Scientist: The target is the chemotaxis protein CheW from Noviherbaspirillum: MDSANSSREASAALSHTPQISPDRAARRARMRDFQTHLVDRMHAARSGADAHVNGLAVVIGGSRYLLDLKQAGEITTVGAITGVPLTADWFLGLSNLRGNLISIIDLARFQGGESTVIEKDSRVVAFAPALGFNCGLLVSRVLGLRNVAEMTLKNPAAAADNPPWLARHYVDQEAQDWTELDLSLITQDSRFLHVGS

The starting binder is a nanobody, numbered sequentially along its chain: QVQLQESGGGLVQAGGSLRLSCAASGYTSSFFIMGWYRQAPGKEREFVAAINSGGRTAYADSVKGRFTISRDNAKNTVYLQMNSLKPEDTAVYYCAAFRIGGRLYAYWGQGTQVTVSS

Computed backbone of the complex, before any changes:
Amino acid sequence: MDSANSSREASAALSHTPQISPDRAARRARMRDFQTHLVDRMHAARSGADAHVNGLAVVIGGSRYLLDLKQAGEITTVGAITGVPLTADWFLGLSNLRGNLISIIDLARFQGGESTVIEKDSRVVAFAPALGFNCGLLVSRVLGLRNVAEMTLKNPAAAADNPPWLARHYVDQEAQDWTELDLSLITQDSRFLHVGS
Amino acid sequence: QVQLQESGGGLVQAGGSLRLSCAASGYTSSFFIMGWYRQAPGKEREFVAAINSGGRTAYADSVKGRFTISRDNAKNTVYLQMNSLKPEDTAVYYCAAFRIGGRLYAYWGQGTQVTVSS
């Protein structure tokens, strides 16, 4: 009768609140599988197995962004962050990624929005090693891969006031707006390079 | 190559004092931020104190009023005066230096043991 413990073994340590239902536990399990499968798809896309233009879709500050797969590196959960006092509030500190320290950046806060709340779905998207920066972006969620060729480029004149690293905007087939985030250009931004307060 | 060398650690009785020093070599410009972190066995490395090139300081709540950080910018050296030491201050103390100019660079020393006996 009460063998229900077996049905919640995979999620028992992660969800023990009275509000967590079997449907929520199942969604969390599917989300973890999605993240694992996403890593495999990113490797395939980078190796040329999917030679089409794909972008990594993420949510930052409530907005949808696309990252070039040649610029986005590993995606990890948010580990321990060692704070560095006397730095800007968008510079969250240092975290260990596979034995290397990387800087964790709150891009939402960098852009003047509210600081990103670190929650269960939060992730760190590392910069690809080829960019020469040991940094990672704190994102609210990873939405998977999107094919930019299936989107419609919006009028560039409408984005004239954006910094260079937010130059291209798209609308997908569901009328959702997307902004291309160019990590190679953000590393040249003077505010990004000067983290001291 | 930039190197950070800590000194001044050791064994001290509770209520005693120690002064840590950290000298940076292989770099001629002042680091923007220098500071101290510590790590007790089985625990995460934690912030202790930091000082920027202009002399502004920050301290962990657990050490405020007992520890004083200072620096000599000409020598790229940072000091930590630790007074009223407690057994819970026992840890390996790591010097850290951060240079900000184009990108953030972080340098760490190898650490010096501080042991406070009761």

What is the site like?

Colleague: It is largely hydrophobic, spanning the target's loop from Thr82 to Phe91, strand residues such as Leu94 and Leu101, the loop from Gly132 to Asn134, and the tail from Phe192 to Ser197. The starting nanobody has no reliable placement on it. Every structure and binding effect here is computed, not measured.

Scientist: Take alanine 50 to tyrosine in CDR2 with phenylalanine 98 to tyrosine in CDR3, neither having known contacts. How would you describe the impact on binding?

Colleague: Negative, by prediction. The mutant also lacks a reliable placement, so contacts offer no explanation.

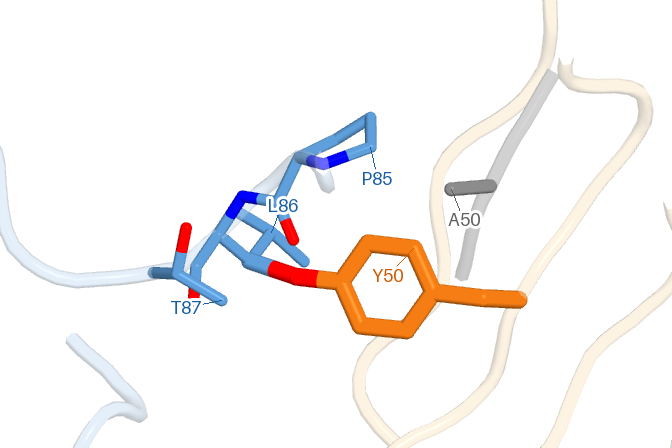
Alanine 50 to tyrosine near target Pro85, Leu86 and Thr87, with the old side chain gray, the new one orange and target residues blue. Only one of the repeated predictions is pictured each time, with dashes for its possible hydrogen bonds; some don't hold up in repeat predictions, and the text doesn't count them.

Scientist: Is isoleucine 100 to tyrosine, at another CDR3 position without known partners, expected to increase affinity?

Colleague: No; little change is expected. The tyrosine lies against target Val195 and hydrogen-bonds to the backbone of Val195 and Gly196, but that brings no advantage, and the starting design stays.

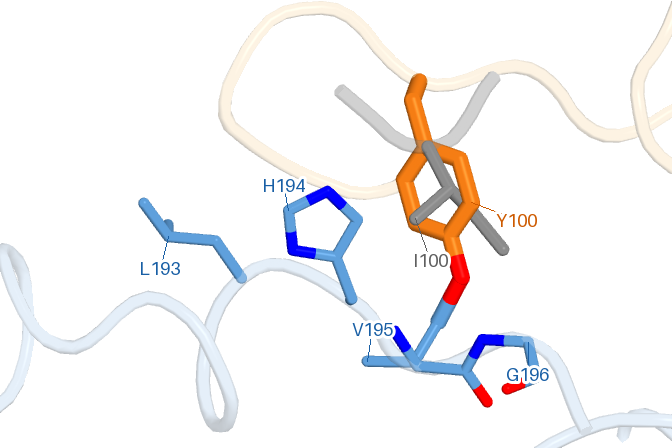
Isoleucine 100 to tyrosine near target Leu193 through Gly196.

Scientist: Would isoleucine 33 to valine in CDR1 with glycine 102 to aspartate in CDR3 bind better or worse? Neither original has an established contact.

Colleague: Worse, in the prediction. With no dependable pose, the cause is unclear.

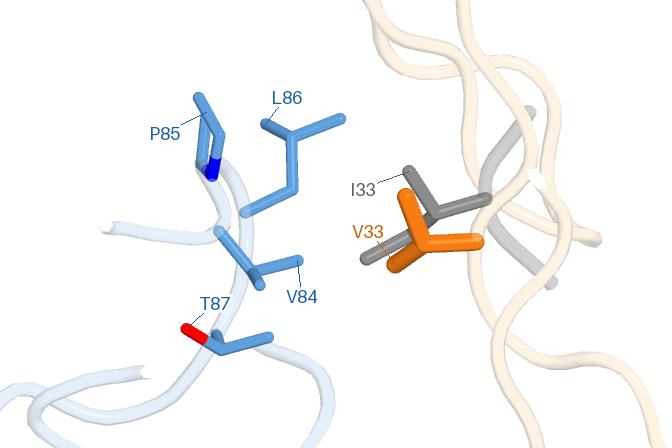
Isoleucine 33 to valine near target Val84 through Thr87.

Scientist: Is phenylalanine 98 to valine, still without known contacts, a gain, a loss or neutral?

Colleague: Predicted neutral. Neither version settles on the target, so this says little about what the position needs.

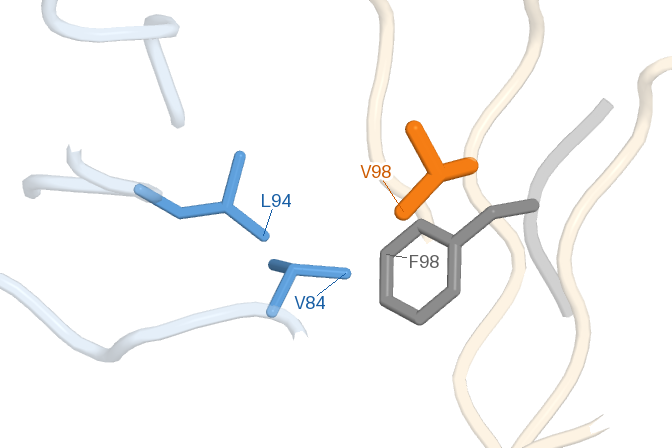
Phenylalanine 98 to valine near target Val84 and Leu94.

Scientist: What is the impact of leucine 104 to proline in CDR3, where the leucine has no defined partner?

Colleague: Strongly positive, the predictions say, and this becomes the running best. The nanobody now has a definite pose, with Pro104 against target Leu94, Ile102, Ser103 and Asn134. Proline restricts the backbone, so it may hold CDR3 in a fitting shape while offering a compact nonpolar surface.

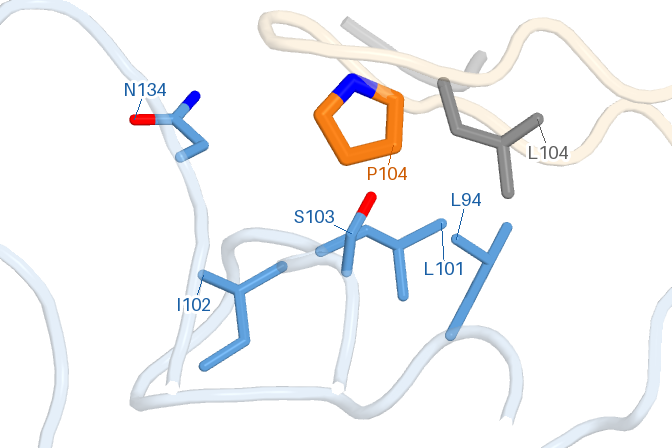
Leucine 104 to proline near target Leu94, Leu101, Ile102, Ser103 and Asn134, with the old binder laid onto the new pose.

Scientist: The binder's Phe98 now rests on target Thr82 and Val84. Is phenylalanine 98 to tyrosine expected to raise affinity?

Colleague: No; a large decrease is expected, and the pose becomes uncertain. The only addition is a hydroxyl, which suggests that this spot lacks room or a hydrogen-bond partner for it.

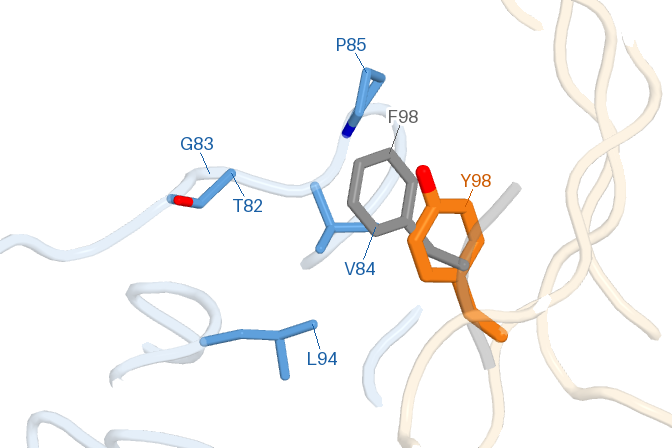
Phenylalanine 98 to tyrosine near target Thr82 through Pro85 and Leu94.

Scientist: Consider isoleucine 100 to phenylalanine with glycine 102 to glutamine. The isoleucine touches target Phe91 and Val195, and the glycine makes a backbone-to-backbone hydrogen bond with target Asn134. Better or worse than the running best?

Colleague: Far worse, as modelled, with no reliable pose left. Both add bulk at the interface, and either could disturb the loop's fit.

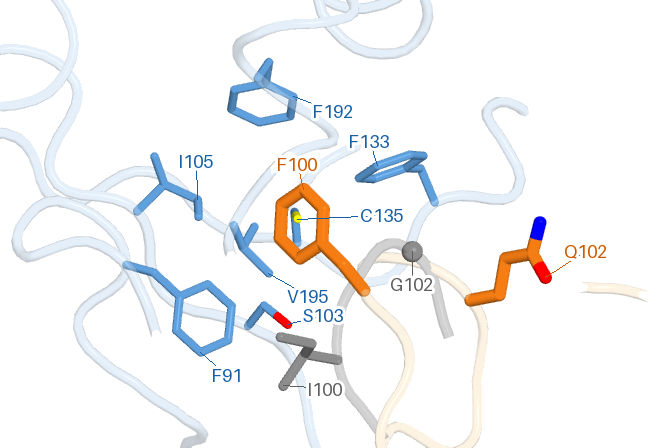
Isoleucine 100 to phenylalanine and glycine 102 to glutamine near target Phe91, Phe133, Phe192 and Val195.

Scientist: How would you label asparagine 52 to histidine in CDR2, where the asparagine only grazes target Leu86?

Colleague: A large predicted loss. Histidine also just grazes Leu86, but the pose shifts. The binder's Phe32 reaches target Gly196, and its Tyr37 and Arg45 reach target Thr82. Meanwhile its Ala50 leaves target Pro85, and its Ile100 leaves target Phe91 and Val195. The lost hydrophobic contacts probably outweigh the new ones.

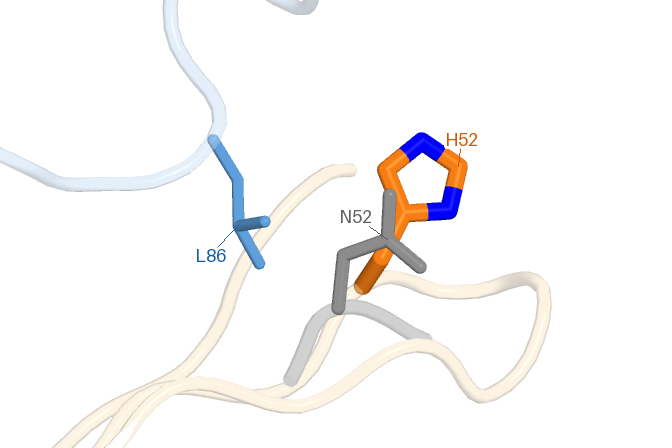
Asparagine 52 to histidine near target Leu86.

Scientist: The binder's Ala50 sits against target Pro85. What does alanine 50 to histidine do to binding?

Colleague: The predicted impact is strongly negative, and the placement is no longer dependable. A ring probably cannot fit where a methyl group meets the target's proline.

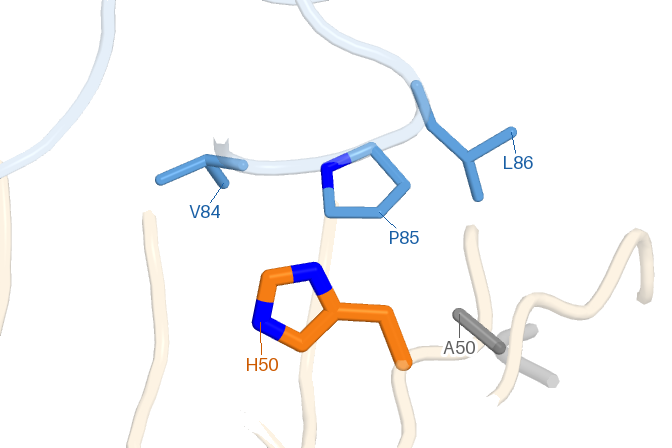
Alanine 50 to histidine near target Val84, Pro85 and Leu86.

Scientist: Should isoleucine 51 to leucine increase affinity? That CDR2 isoleucine hardly reaches target Leu86.

Colleague: No; a decrease is expected. Leucine is equally peripheral, though the pose moves and the binder's Phe98 picks up target Leu94. These contacts don't explain the decline.

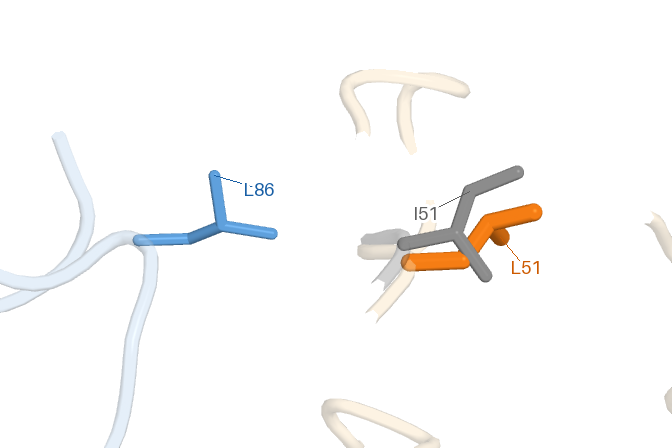
Isoleucine 51 to leucine near target Leu86.

Scientist: Would glycine 102 to proline bind better or worse, given the glycine's backbone bond to target Asn134?

Colleague: Better, by prediction, and it becomes the running best. Pro102 keeps that bond and adds contact with target Phe133, although the binder's Gly101 loses a backbone hydrogen bond to target Ser103. Proline rings pair well with aromatic rings, and a stiffer loop may also pay less to adopt its bound shape.

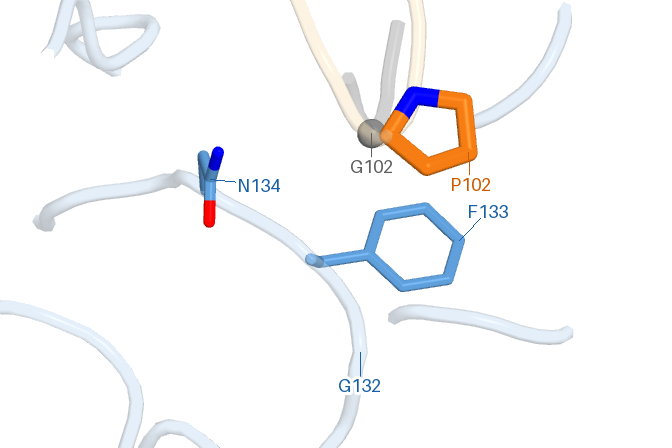
Glycine 102 to proline near target Gly132, Phe133 and Asn134.

Scientist: The binder's Ile100 still touches target Phe91 and Val195. Is isoleucine 100 to valine a gain, a loss or neutral?

Colleague: A large loss is predicted. Valine keeps both partners and adds target Val84, while the binder's Phe98 gains target Leu94. The contacts alone don't account for it; perhaps the shorter side chain fills the space less snugly.

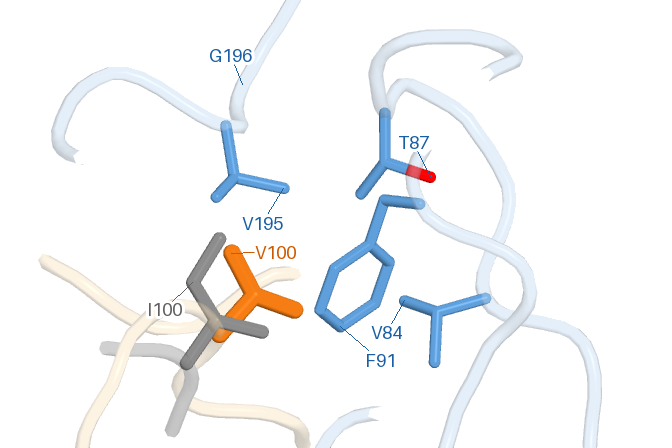
Isoleucine 100 to valine near target Val84, Thr87, Phe91, Val195 and Gly196.

Scientist: What about serine 29 to isoleucine with isoleucine 100 to tyrosine? The CDR1 serine has no consistent contact, and the isoleucine lies on target Phe91 and Val195.

Colleague: Negative, most likely, going by the model. Ile29 finds no lasting partner either. Tyr100 meets target Thr87, Phe91 and Val195 and hydrogen-bonds to the Gly196 backbone. That looks reasonable, so the decline is unexplained and cannot be assigned to one mutation.

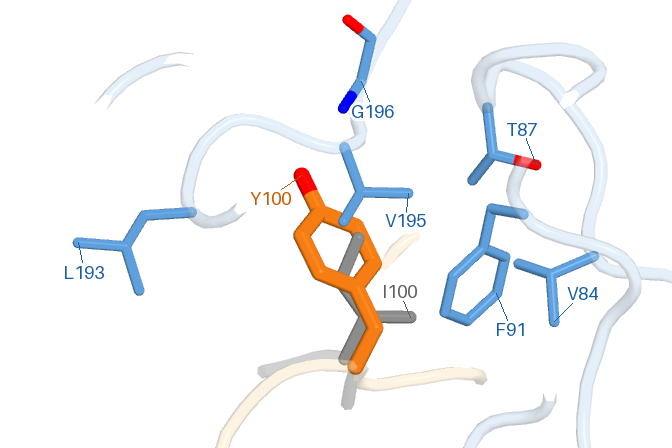
Isoleucine 100 to tyrosine near target Val84, Thr87, Phe91, Leu193, Val195 and Gly196.

Scientist: Is an increase in affinity expected from asparagine 52 to glycine with phenylalanine 98 to lysine? The asparagine brushes target Leu86, and the phenylalanine contacts target Val84.

Colleague: No; a steep decrease is expected, with no trustworthy pose. A charge among nonpolar residues is a plausible cause, though glycine could also loosen CDR2.

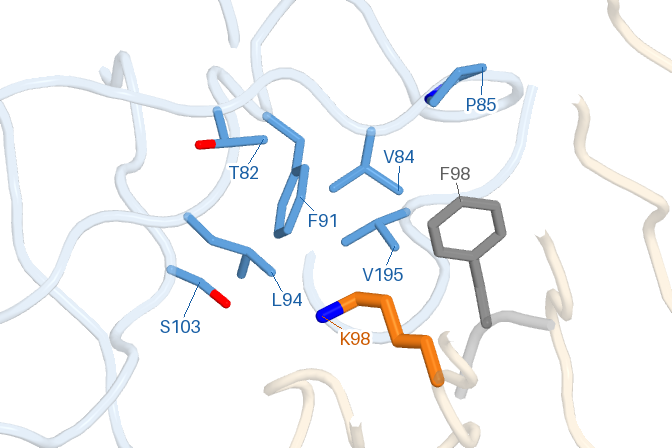
Phenylalanine 98 to lysine near target Thr82, Val84, Pro85, Phe91 and Leu94.

Scientist: Take isoleucine 100 to tyrosine with alanine 106 to leucine, both in CDR3. The isoleucine contacts target Phe91 and Val195, while the alanine skims target Leu94 and Leu101. Better or worse?

Colleague: Better, as computed, so both mutations enter the running best. Tyr100 lies against target Phe91, Leu193 and Val195, and now hydrogen-bonds to the Phe192 backbone. Leu106 only skims target Thr82, Leu94 and Leu101. The binder's Phe32 gains target Val195, and its Phe98 gains target Phe91 and Leu94. The hydrophobic surfaces seem to fit more fully, but tyrosine brought no gain in its other settings, so neither mutation gets sole credit.

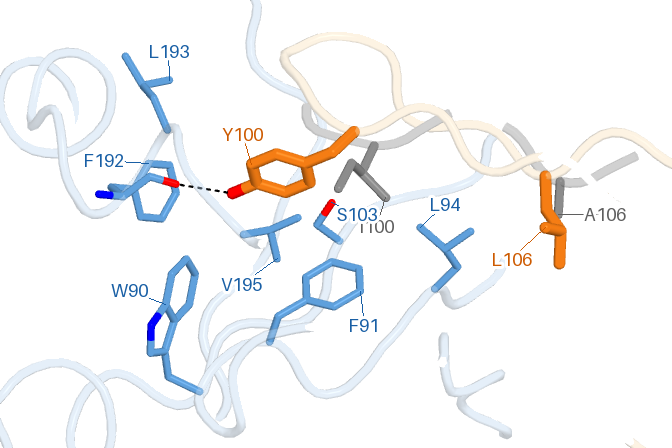
Isoleucine 100 to tyrosine and alanine 106 to leucine near target Phe91, Leu94, Phe192, Leu193 and Val195.

Scientist: How would you label phenylalanine 98 to arginine with tyrosine 105 to threonine? The phenylalanine sits among target Val84, Phe91 and Leu94, and the CDR3 tyrosine covers target Leu101.

Colleague: A large predicted loss, leaving the pose uncertain. Two aromatic rings are removed from hydrophobic partners and a charge is introduced, any of which could be responsible.

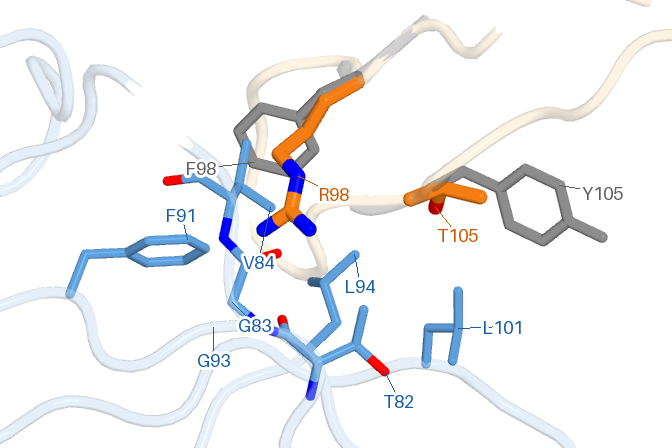
Phenylalanine 98 to arginine and tyrosine 105 to threonine near target Val84, Phe91, Leu94 and Leu101, with the mutant laid onto the earlier design's pose.

Scientist: What is the impact of arginine 56 to phenylalanine with phenylalanine 98 to leucine? The CDR2 arginine hydrogen-bonds to the backbone of target Ser197, and Phe98 has the same three partners.

Colleague: Strongly negative, by prediction, with no settled placement. Phenylalanine's side chain cannot make the arginine's bond, and leucine may fill the space at 98 poorly; the two effects aren't separable.

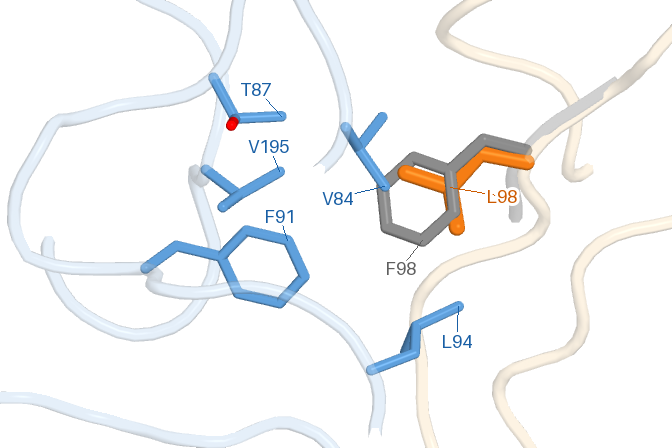
Phenylalanine 98 to leucine near target Val84, Thr87, Phe91, Leu94 and Val195, with the mutant laid onto the earlier design's pose.

Scientist: Is phenylalanine 32 to tyrosine with glycine 101 to proline expected to increase affinity? The CDR1 phenylalanine rests on target Val195 and Gly196, and the CDR3 glycine is just within reach of target Phe133.

Colleague: No; a large decrease is expected. Tyr32 keeps only Val195, while Pro101 meets target Phe133 and Leu193. The binder's Pro104 gains target Asn134 and its Leu106 gains target Leu94, but its Tyr105 loses target Leu101. Another proline may bend the loop unfavorably, or the added hydroxyl may be at fault.

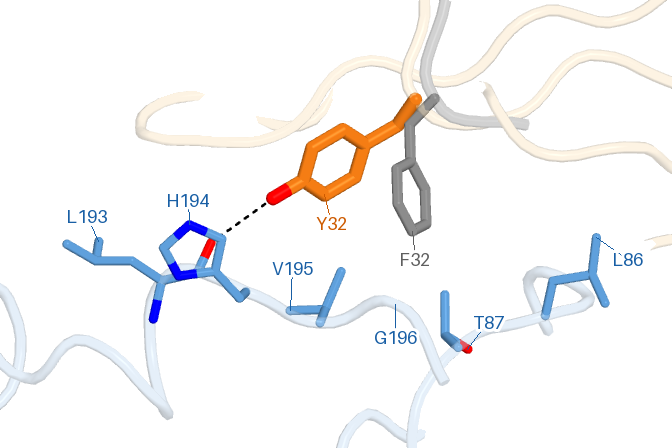
Phenylalanine 32 to tyrosine near target Leu86, Thr87 and Leu193 through Gly196.

Scientist: Which design is best overall?

Colleague: The one carrying leucine 104 to proline, glycine 102 to proline, isoleucine 100 to tyrosine and alanine 106 to leucine. It has a well-defined modelled interface and is predicted to bind far better than the start: QVQLQESGGGLVQAGGSLRLSCAASGYTSSFFIMGWYRQAPGKEREFVAAINSGGRTAYADSVKGRFTISRDNAKNTVYLQMNSLKPEDTAVYYCAAFRYGPRPYLYWGQGTQVTVSS

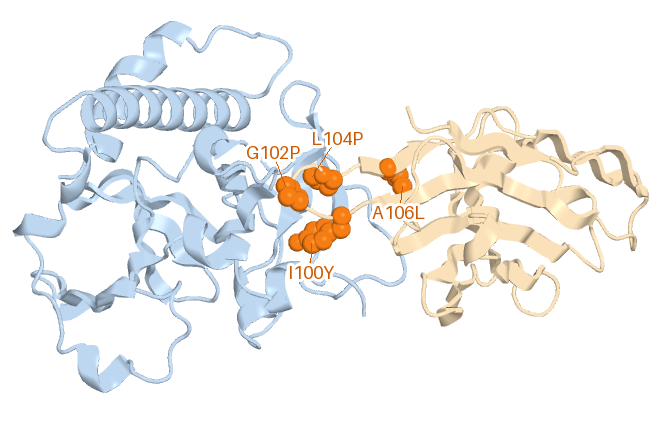
The whole final complex, with the target pale blue, the binder pale orange and side chains that differ from the start as orange spheres.

Scientist: What does this target want from a binder?

Colleague: The predictions favor a stiffened, largely hydrophobic CDR3. Pro104 sits on target Leu94 and Ile102, and Pro102 on target Phe133. Target Asn134 takes hydrogen bonds from the binder's Arg103 and Pro102 backbone. Phenylalanine suits position 98, against target Val84, Phe91 and Leu94, and Tyr105 covers target Leu101. Position 100 appears to need a sizable hydrophobic side chain against target Phe91 and Val195, with tyrosine favored when paired with Leu106.

Around that core, the binder's Phe47 and small Ala50 meet target Pro85, and its Ile33 and Ala58 meet target Leu86. Its Phe32 lies on target Val195 and Gly196, and its Arg56 bonds to the target's Ser197 backbone.

The predictions argue against a hydroxyl at 98, valine at 100, histidine at 50 or 52, and leucine at 51. Charges at 98 and proline at 101 also look unfavorable, though they appear only alongside other mutations.